Swapping side chains on a minibinder for an Acinetobacter HD domain-containing protein

The target is an HD domain-containing protein from Acinetobacter.

Target sequence: MNMQQFEQCRKLIQSILENYRDIIGKDFVGYQNHCIRMAGCCLALLSQQENTIDVDVIEKIAIAAAFHDIGIWTANTIDYLEPSIPPMMAYLSVQDKAHWSDEIRVMILEHHKITTTQYPQYPLVEIFRKADLADFSLGLVRSGVPKQTIKYLKQHFPNAGFHQRLVELTLKNLPKSPLNPLPMMKW

Starting minibinder: LVERLELNLEIMEIMFLGLLEDEEEGGGEEEEEKSEAIIEEFREALEKYRELVEEEKRRERRRR

Predicted complex (target, then binder):
Amino acid sequence: MNMQQFEQCRKLIQSILENYRDIIGKDFVGYQNHCIRMAGCCLALLSQQENTIDVDVIEKIAIAAAFHDIGIWTANTIDYLEPSIPPMMAYLSVQDKAHWSDEIRVMILEHHKITTTQYPQYPLVEIFRKADLADFSLGLVRSGVPKQTIKYLKQHFPNAGFHQRLVELTLKNLPKSPLNPLPMMKW
Amino acid sequence: LVERLELNLEIMEIMFLGLLEDEEEGGGEEEEEKSEAIIEEFREALEKYRELVEEEKRRERRRR
């Protein structure tokens, strides 16, 4: 993983998320660290496939990462995939980058799919899914992310209550939906 | 139905491991007590969900 590219990606993620600090509240550090770790996993996977990584690709990853779970807080729901899209779309519009919206939308909507995605027209979708699963699973499912990369990311960007928040949401939803407490997860 | 329940169970098990890692990162006494309470509550929820999966597997076999 190229450290200059990672720092560029991290800084953009932090810049975007600063606008949501108050809404995310006590979960801010945990969510921001998760986004940064998952973006690092994306870059590690891309470095195995590509000799160079385009600046546009770095920016797409940062935007997708920053917004991918934002619906947890902006819409106060465990079924956050669709609710995460409007804030992302608004950001792209302000940045005059609406032409990226189709790929980033699919990156967000498919990132909790457990099985391989089939979007050859949107090459970042599968990369993003693999990266999120690698971070969410604490490296149990690495999807090709080097173990050393996962170790580095966890050491420098601690979990900081991210999984505890997900557990809290699940426990709150279980009485309401006992057979499907995790509606954001896809097969 | 069983496949969905098994997926949910597997994800909940991963979430439990992450919850345990969050406790290891530490905090004050108040934060530690809150973490232990939520760990126990989720452990119980996991056991109930495992039973749900096994019951649905038995029901699926009986339909045959």

Nothing here has been tested at the bench: the structures and all changes in binding are a model's predictions.

Round 1 makes three swaps in the starting binder's second helix: Glu41Leu, Phe42Lys and Leu52Met. The variant is expected to be a much weaker binder, so the starting design remains the incumbent. Originally Phe42 rests on the target's Val167, Thr170 and Leu171, Glu41 on Leu171, and Leu52 on Leu179. The variant cannot be placed reliably, leaving no new contacts to compare. Replacing an aromatic ring with a charged lysine on a mostly hydrophobic patch is the likeliest cause, though the swaps are not tested separately.

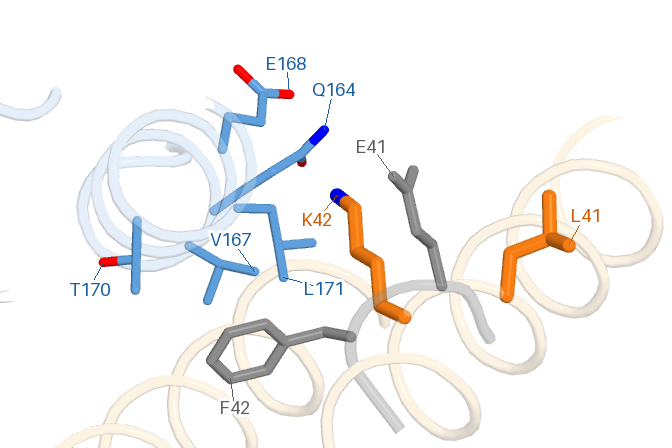
Phe42Lys and Glu41Leu beside the target's Val167, Thr170 and Leu171, with old side chains gray, new ones orange and target residues blue. Each close-up shows one of several predicted models, with close polar atoms joined by dashes; the discussion ignores those that don't recur across predictions.

Round 2 tries Ile11Leu and Met15Leu in the first helix, with Glu41Met in the second. Predicted binding is about the same, and the incumbent stays. Leu11 keeps the target's Leu182 and Met185 but lets go of Phe136. Leu15 still meets the target's Phe136 and Leu166, trading Val167 for Leu182, and Met41 lies on Leu171 as the glutamate did. Similar hydrophobic contacts seem simply to have been reshuffled.

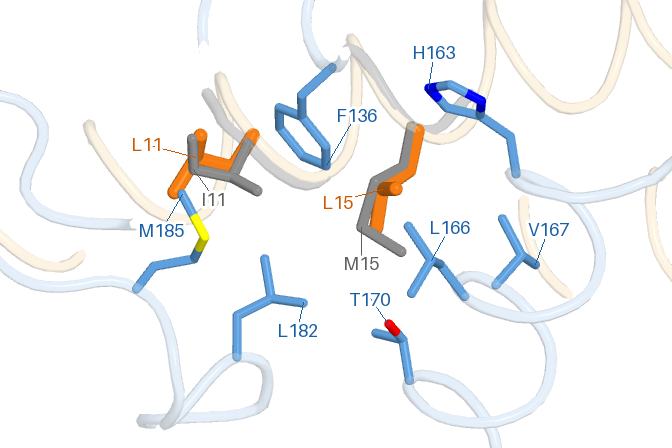
Met15Leu and Ile11Leu with the target's Phe136, Leu166, Val167, Leu182 and Met185.

Round 3 pairs Ser35Leu with Tyr49Phe, both in the second helix. This design is expected to be a stronger binder and becomes the incumbent. Ser35 only grazed the target's Gln164, whereas the larger leucine settles against it. Phe49 keeps the target's Pro181 but gives up the tyrosine's contact with Leu174 and its hydrogen bond to the Leu179 backbone. Elsewhere, the binder's Arg4 gains packing with the target's Asn180, and its Leu7 with Met185 and Lys186. The added packing plausibly outweighs the lost hydrogen bond, but neither swap can be credited alone.

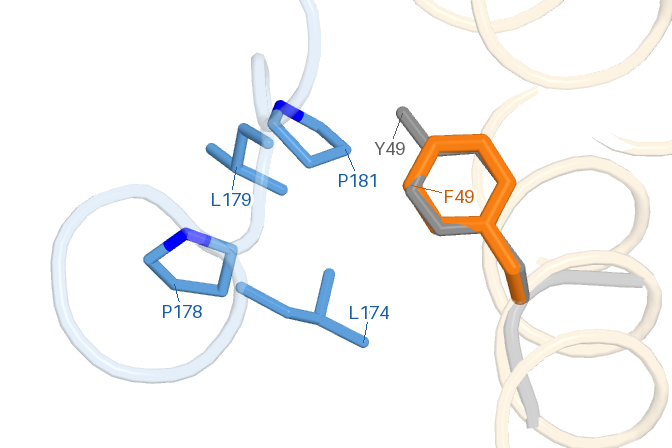
Tyr49Phe near the target's Leu174, Leu179 and Pro181.

Round 4 combines Leu1Ile and Glu3Tyr at the binder's N-terminus with Glu41Asp. A weaker binder is expected, and the incumbent holds. Position 1 only brushes the target's Leu179 either way. Tyr3 lies against the target's Trp187, replacing a backbone hydrogen bond to that residue, while Asp41 hardly reaches Leu171. Glutamate and methionine at 41 both cover that leucine, so aspartate may be too short, although the change at position 3 could also contribute.

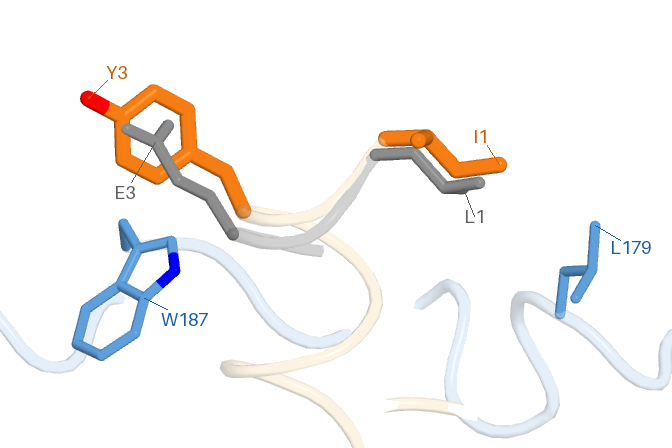
Glu3Tyr and Leu1Ile with the target's Leu179 and Trp187.

Round 5 brings Arg4Gln and Leu19Lys to the first helix and Leu35Tyr to the second. The result is expected to bind more weakly and is dropped. Gln4 keeps the arginine's hold on the target's Asn180 but loses its hydrogen bonds to the backbone of Leu182 and Met185. Lys19 leaves the target's Gln164 and Val167 for His163, and Tyr35 stays on Gln164 while adding a hydrogen bond to His163. Other contacts shift too: the binder's Asp22 gains a salt bridge to the target's Lys154, while its Ile14 comes off Phe136 and its Met15 off Leu182. The new polar contacts apparently do not repay the lost backbone bonds and hydrophobic packing.

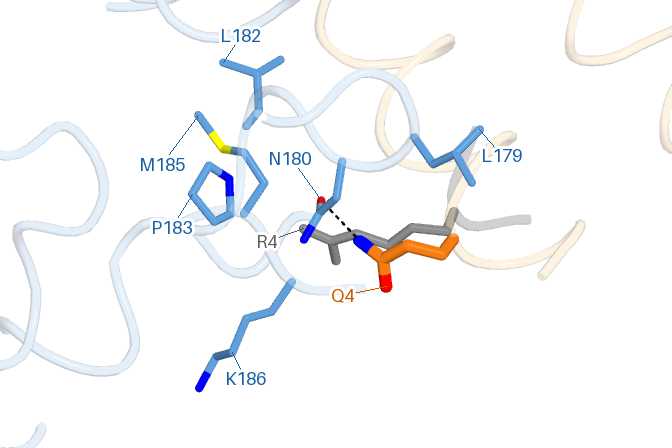
Arg4Gln beside the target's Asn180, Leu182 and Met185.

In round 6 the swaps are Leu19Ile and Lys34Met. Expected binding is essentially unchanged, so neither is adopted. Ile19 covers the target's Gln164 and Val167 just as leucine does. Lys34, in the second helix, forms a salt bridge with the target's Glu168 but also sits near the like charge of the target's Lys26, and methionine makes no lasting contact. Losing an attraction and a repulsion together may roughly cancel out.

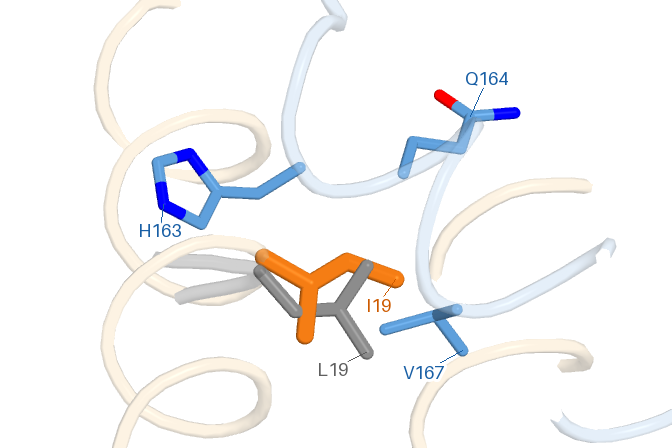
Leu19Ile with the target's His163, Gln164 and Val167.

Round 7 introduces Ile11Thr, Met15Glu and Glu32Lys. The model expects a stronger binder, and all three swaps pass into the new incumbent. Thr11, branched like isoleucine but smaller, retains the target's Phe136, Leu182 and Met185. Glu15 gives up the target's Val167 and Leu182, but still lies along Phe136 and Leu166 and now hydrogen-bonds to Thr170. Position 32, in the second helix, has no stable target contact before or after, and the binder's Arg4 loses its hydrogen bond to the target's Asn180. Glutamate may suit this spot because its carbon stem packs while its tip finds a hydroxyl partner, but its share of the gain is unknown.

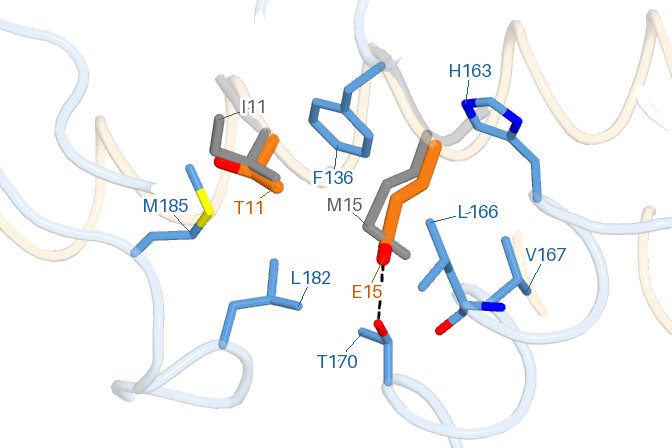
Met15Glu and Ile11Thr with the target's Phe136, Leu166, Thr170, Leu182 and Met185.

Round 8 puts Glu3Pro and Glu21Asp into the first helix. This one is expected to be a far weaker binder and is discarded. In the incumbent, Glu3 scarcely meets the target's Trp187, while Glu21 leans on Leu138 and forms a salt bridge with Lys154. No dependable bound arrangement emerges for the variant. Proline could disturb the start of the helix, and the shorter aspartate could fall short of the lysine, but both explanations are guesses.

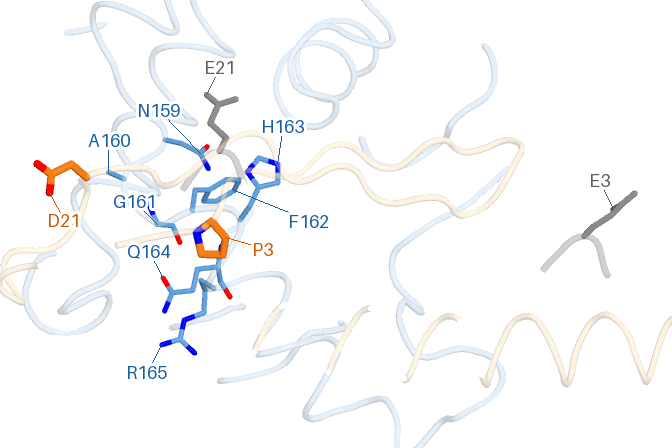
Glu21Asp and Glu3Pro, with the variant laid onto the earlier design's pose and the target's Asn159 through Arg165 drawn.

Round 9 tests Glu10Gly and Glu33Ala, one in each helix. The variant should bind about as well as the incumbent, by prediction, and does not replace it. Neither position holds a steady contact with the target in either form, which probably explains the tolerance. The binder's Glu3 and Arg4 pick up hydrogen bonds to the target's Trp187, Asn180 and Leu182, with no evident benefit.

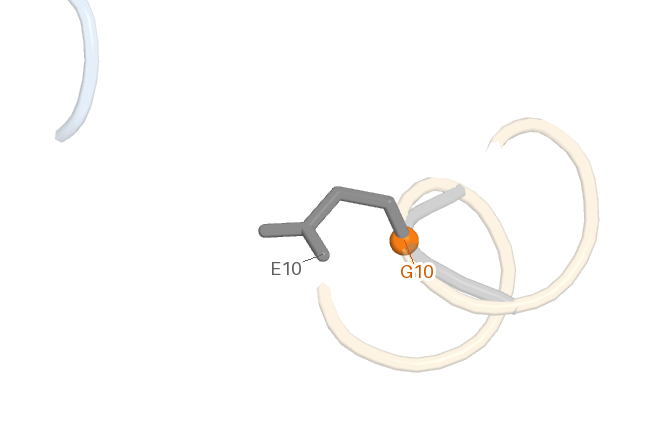
Glu10Gly, with no target residue close enough to be drawn.

Round 10 swaps in methionine twice, as Asn8Met and Ile38Met. Binding is expected to be weaker, so the incumbent stands. Asn8, in the first helix, hydrogen-bonds to the target's Asn180 and the backbone of Leu182. Met8 nestles against Asn180, Pro181 and Leu182 but makes neither bond. Met38, in the second helix, adds the target's Val167 to its existing Gln164 and Glu168 contacts. Among other shifts, the binder's Glu15 slips off the target's Leu166. A reasonable reading is that extra hydrophobic contact cannot replace the asparagine's bonds to this loop.

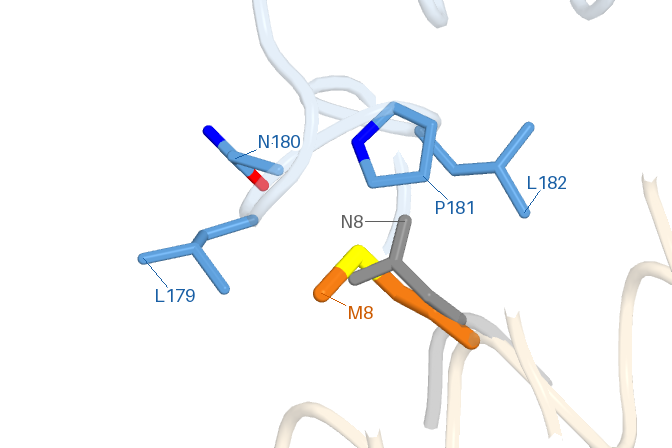
Asn8Met against the target's Leu179, Asn180, Pro181 and Leu182.

Round 11 consists of Arg4Thr, Glu21Met and Leu35Glu. It is expected to give a weaker binder and is not kept. Thr4 still touches the target's Asn180 but no longer bonds to the Met185 backbone. Met21 has no salt bridge and only skims the target's Leu138 and Lys154, while Glu35 all but leaves Gln164. The binder's Asp22 also loses its hydrogen bonds to the backbone of the target's His163 and Gln164. With losses at every swapped site, the blame may well be shared.

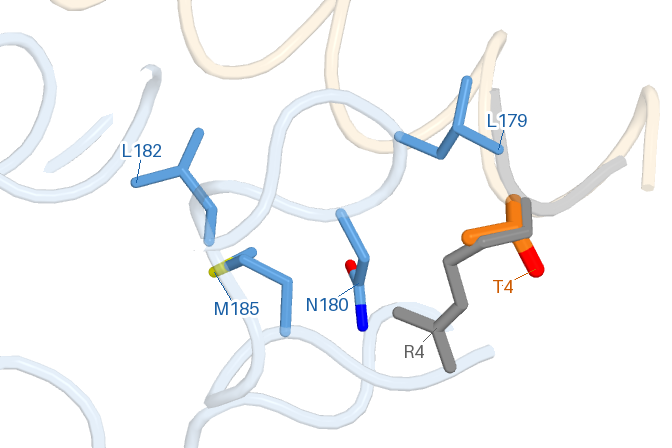
Arg4Thr with the target's Asn180, Leu182 and Met185.

Round 12 changes the second helix with Ala45Leu and Phe49Ser. The expectation is a weaker binder, which leaves the incumbent in place. Leu45 makes proper contact with the target's Leu174, which alanine only approached. Ser49, however, loses the target's Pro181, and the binder's Leu52 comes away from Leu179. Aromatic rings stack well on proline, so removing this one probably loosens that end of the helix more than Leu45 can offset.

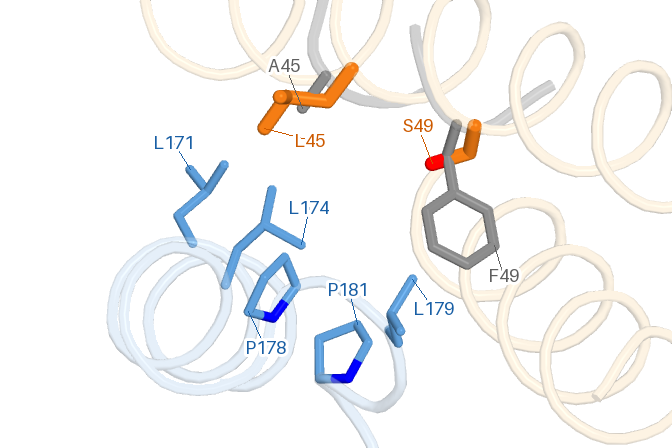
Ala45Leu and Phe49Ser with the target's Leu171, Leu174, Leu179 and Pro181.

Round 13 makes Leu7Ile and Leu17Gly in the first helix. This variant is expected to be a weaker binder, and both swaps are set aside. Ile7 keeps the target's Ile114, Met185 and Trp187 but loses Lys186. Leu17 was only at the fringe of the target's Leu138 and Leu140, and glycine stays marginally near Leu138. These small changes explain little. Glycine may destabilize the helix here, although it was tolerated at position 10.

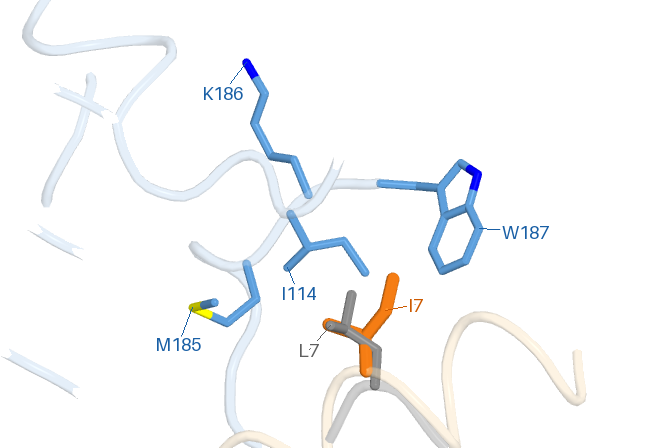
Leu7Ile among the target's Ile114, Met185, Lys186 and Trp187.

Round 14 joins Arg4Phe with Glu21Met. Weaker binding is expected, and the incumbent carries on. Phe4 abandons the target's Asn180 and the Met185 backbone, and merely grazes Trp187. This time Met21 does lie against the target's Leu138 and Lys154, but it cannot form a salt bridge. Both swaps remove a polar interaction, which probably accounts for the decline.

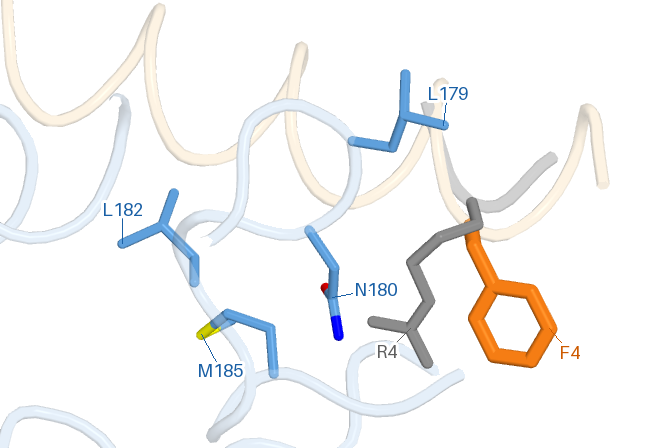
Arg4Phe near the target's Asn180, Leu182 and Met185.

Round 15 tries Leu7Val, Glu15Met and Ala45Val. The variant is expected to be neither a stronger nor a weaker binder, so the incumbent is retained. Val7 keeps the target's Met185 and Trp187 but loses Ile114 and Lys186. Met15 trades the hydrogen bond to the target's Thr170 for contact with Leu182, and Val45 reaches both Leu171 and Leu174. The binder's Met12 gains the target's Thr170 and Pro181, while its Arg4 loses the Met185 backbone bond. Gains and losses may balance, which suggests that neither Glu15 nor that arginine bond is indispensable.

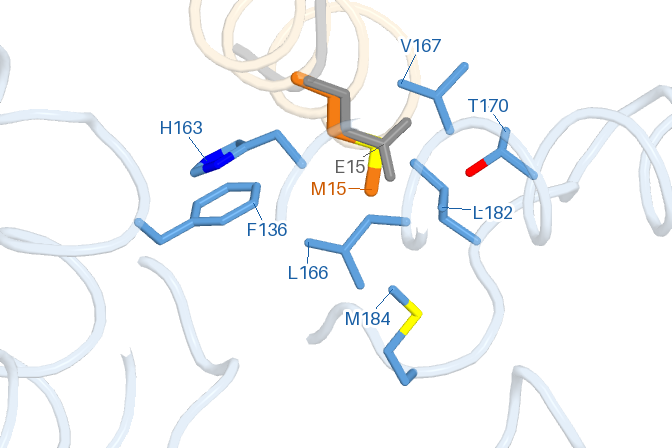
Glu15Met with the target's Phe136, Leu166, Thr170 and Leu182.

The best design overall is the incumbent from round 7, carrying Ile11Thr, Met15Glu, Glu32Lys, Ser35Leu and Tyr49Phe. It is expected to be a much stronger binder than the starting design, and its interface is predicted with confidence.

Final minibinder: LVERLELNLETMEIEFLGLLEDEEEGGGEEEKEKLEAIIEEFREALEKFRELVEEEKRRERRRR

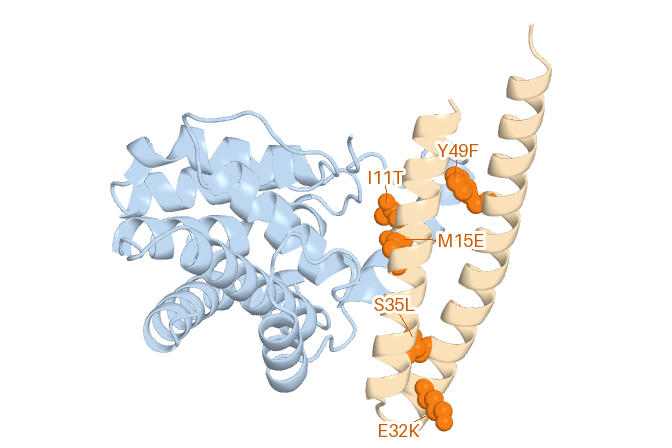
The whole final complex, with the target pale blue, the binder pale orange and side chains that differ from the start as orange spheres.

Because the swaps came in groups, the advice for any one position is an inference. On the first helix, the predictions favor moderate-sized side chains that pack against the target's Phe136, Leu166, Val167, Leu182 and Met185: threonine, isoleucine or leucine at binder position 11, glutamate, methionine or leucine at 15, and leucine or isoleucine at 19. Polar residues flank this patch. The binder's Arg4 and Asn8 bond to the target's loop from Asn180 to Met185, and its Glu21 pairs with Lys154. The binder's Asp22 and Glu25, never swapped, hold the target's backbone between Asn159 and Gln164.

On the second helix, the predictions favor leucine at 35 against the target's Gln164, a side chain at 41 long enough to reach Leu171, and phenylalanines at 42 and 49, over the Val167 to Leu171 patch and Pro181 respectively. They argue against lysine at 19 or 42, a small polar residue at 49, and shortening or neutralizing Glu21. Proline at 3 and glycine at 17 are also suspect, as is giving up the hydrogen bonding of Arg4 or Asn8 for hydrophobic bulk.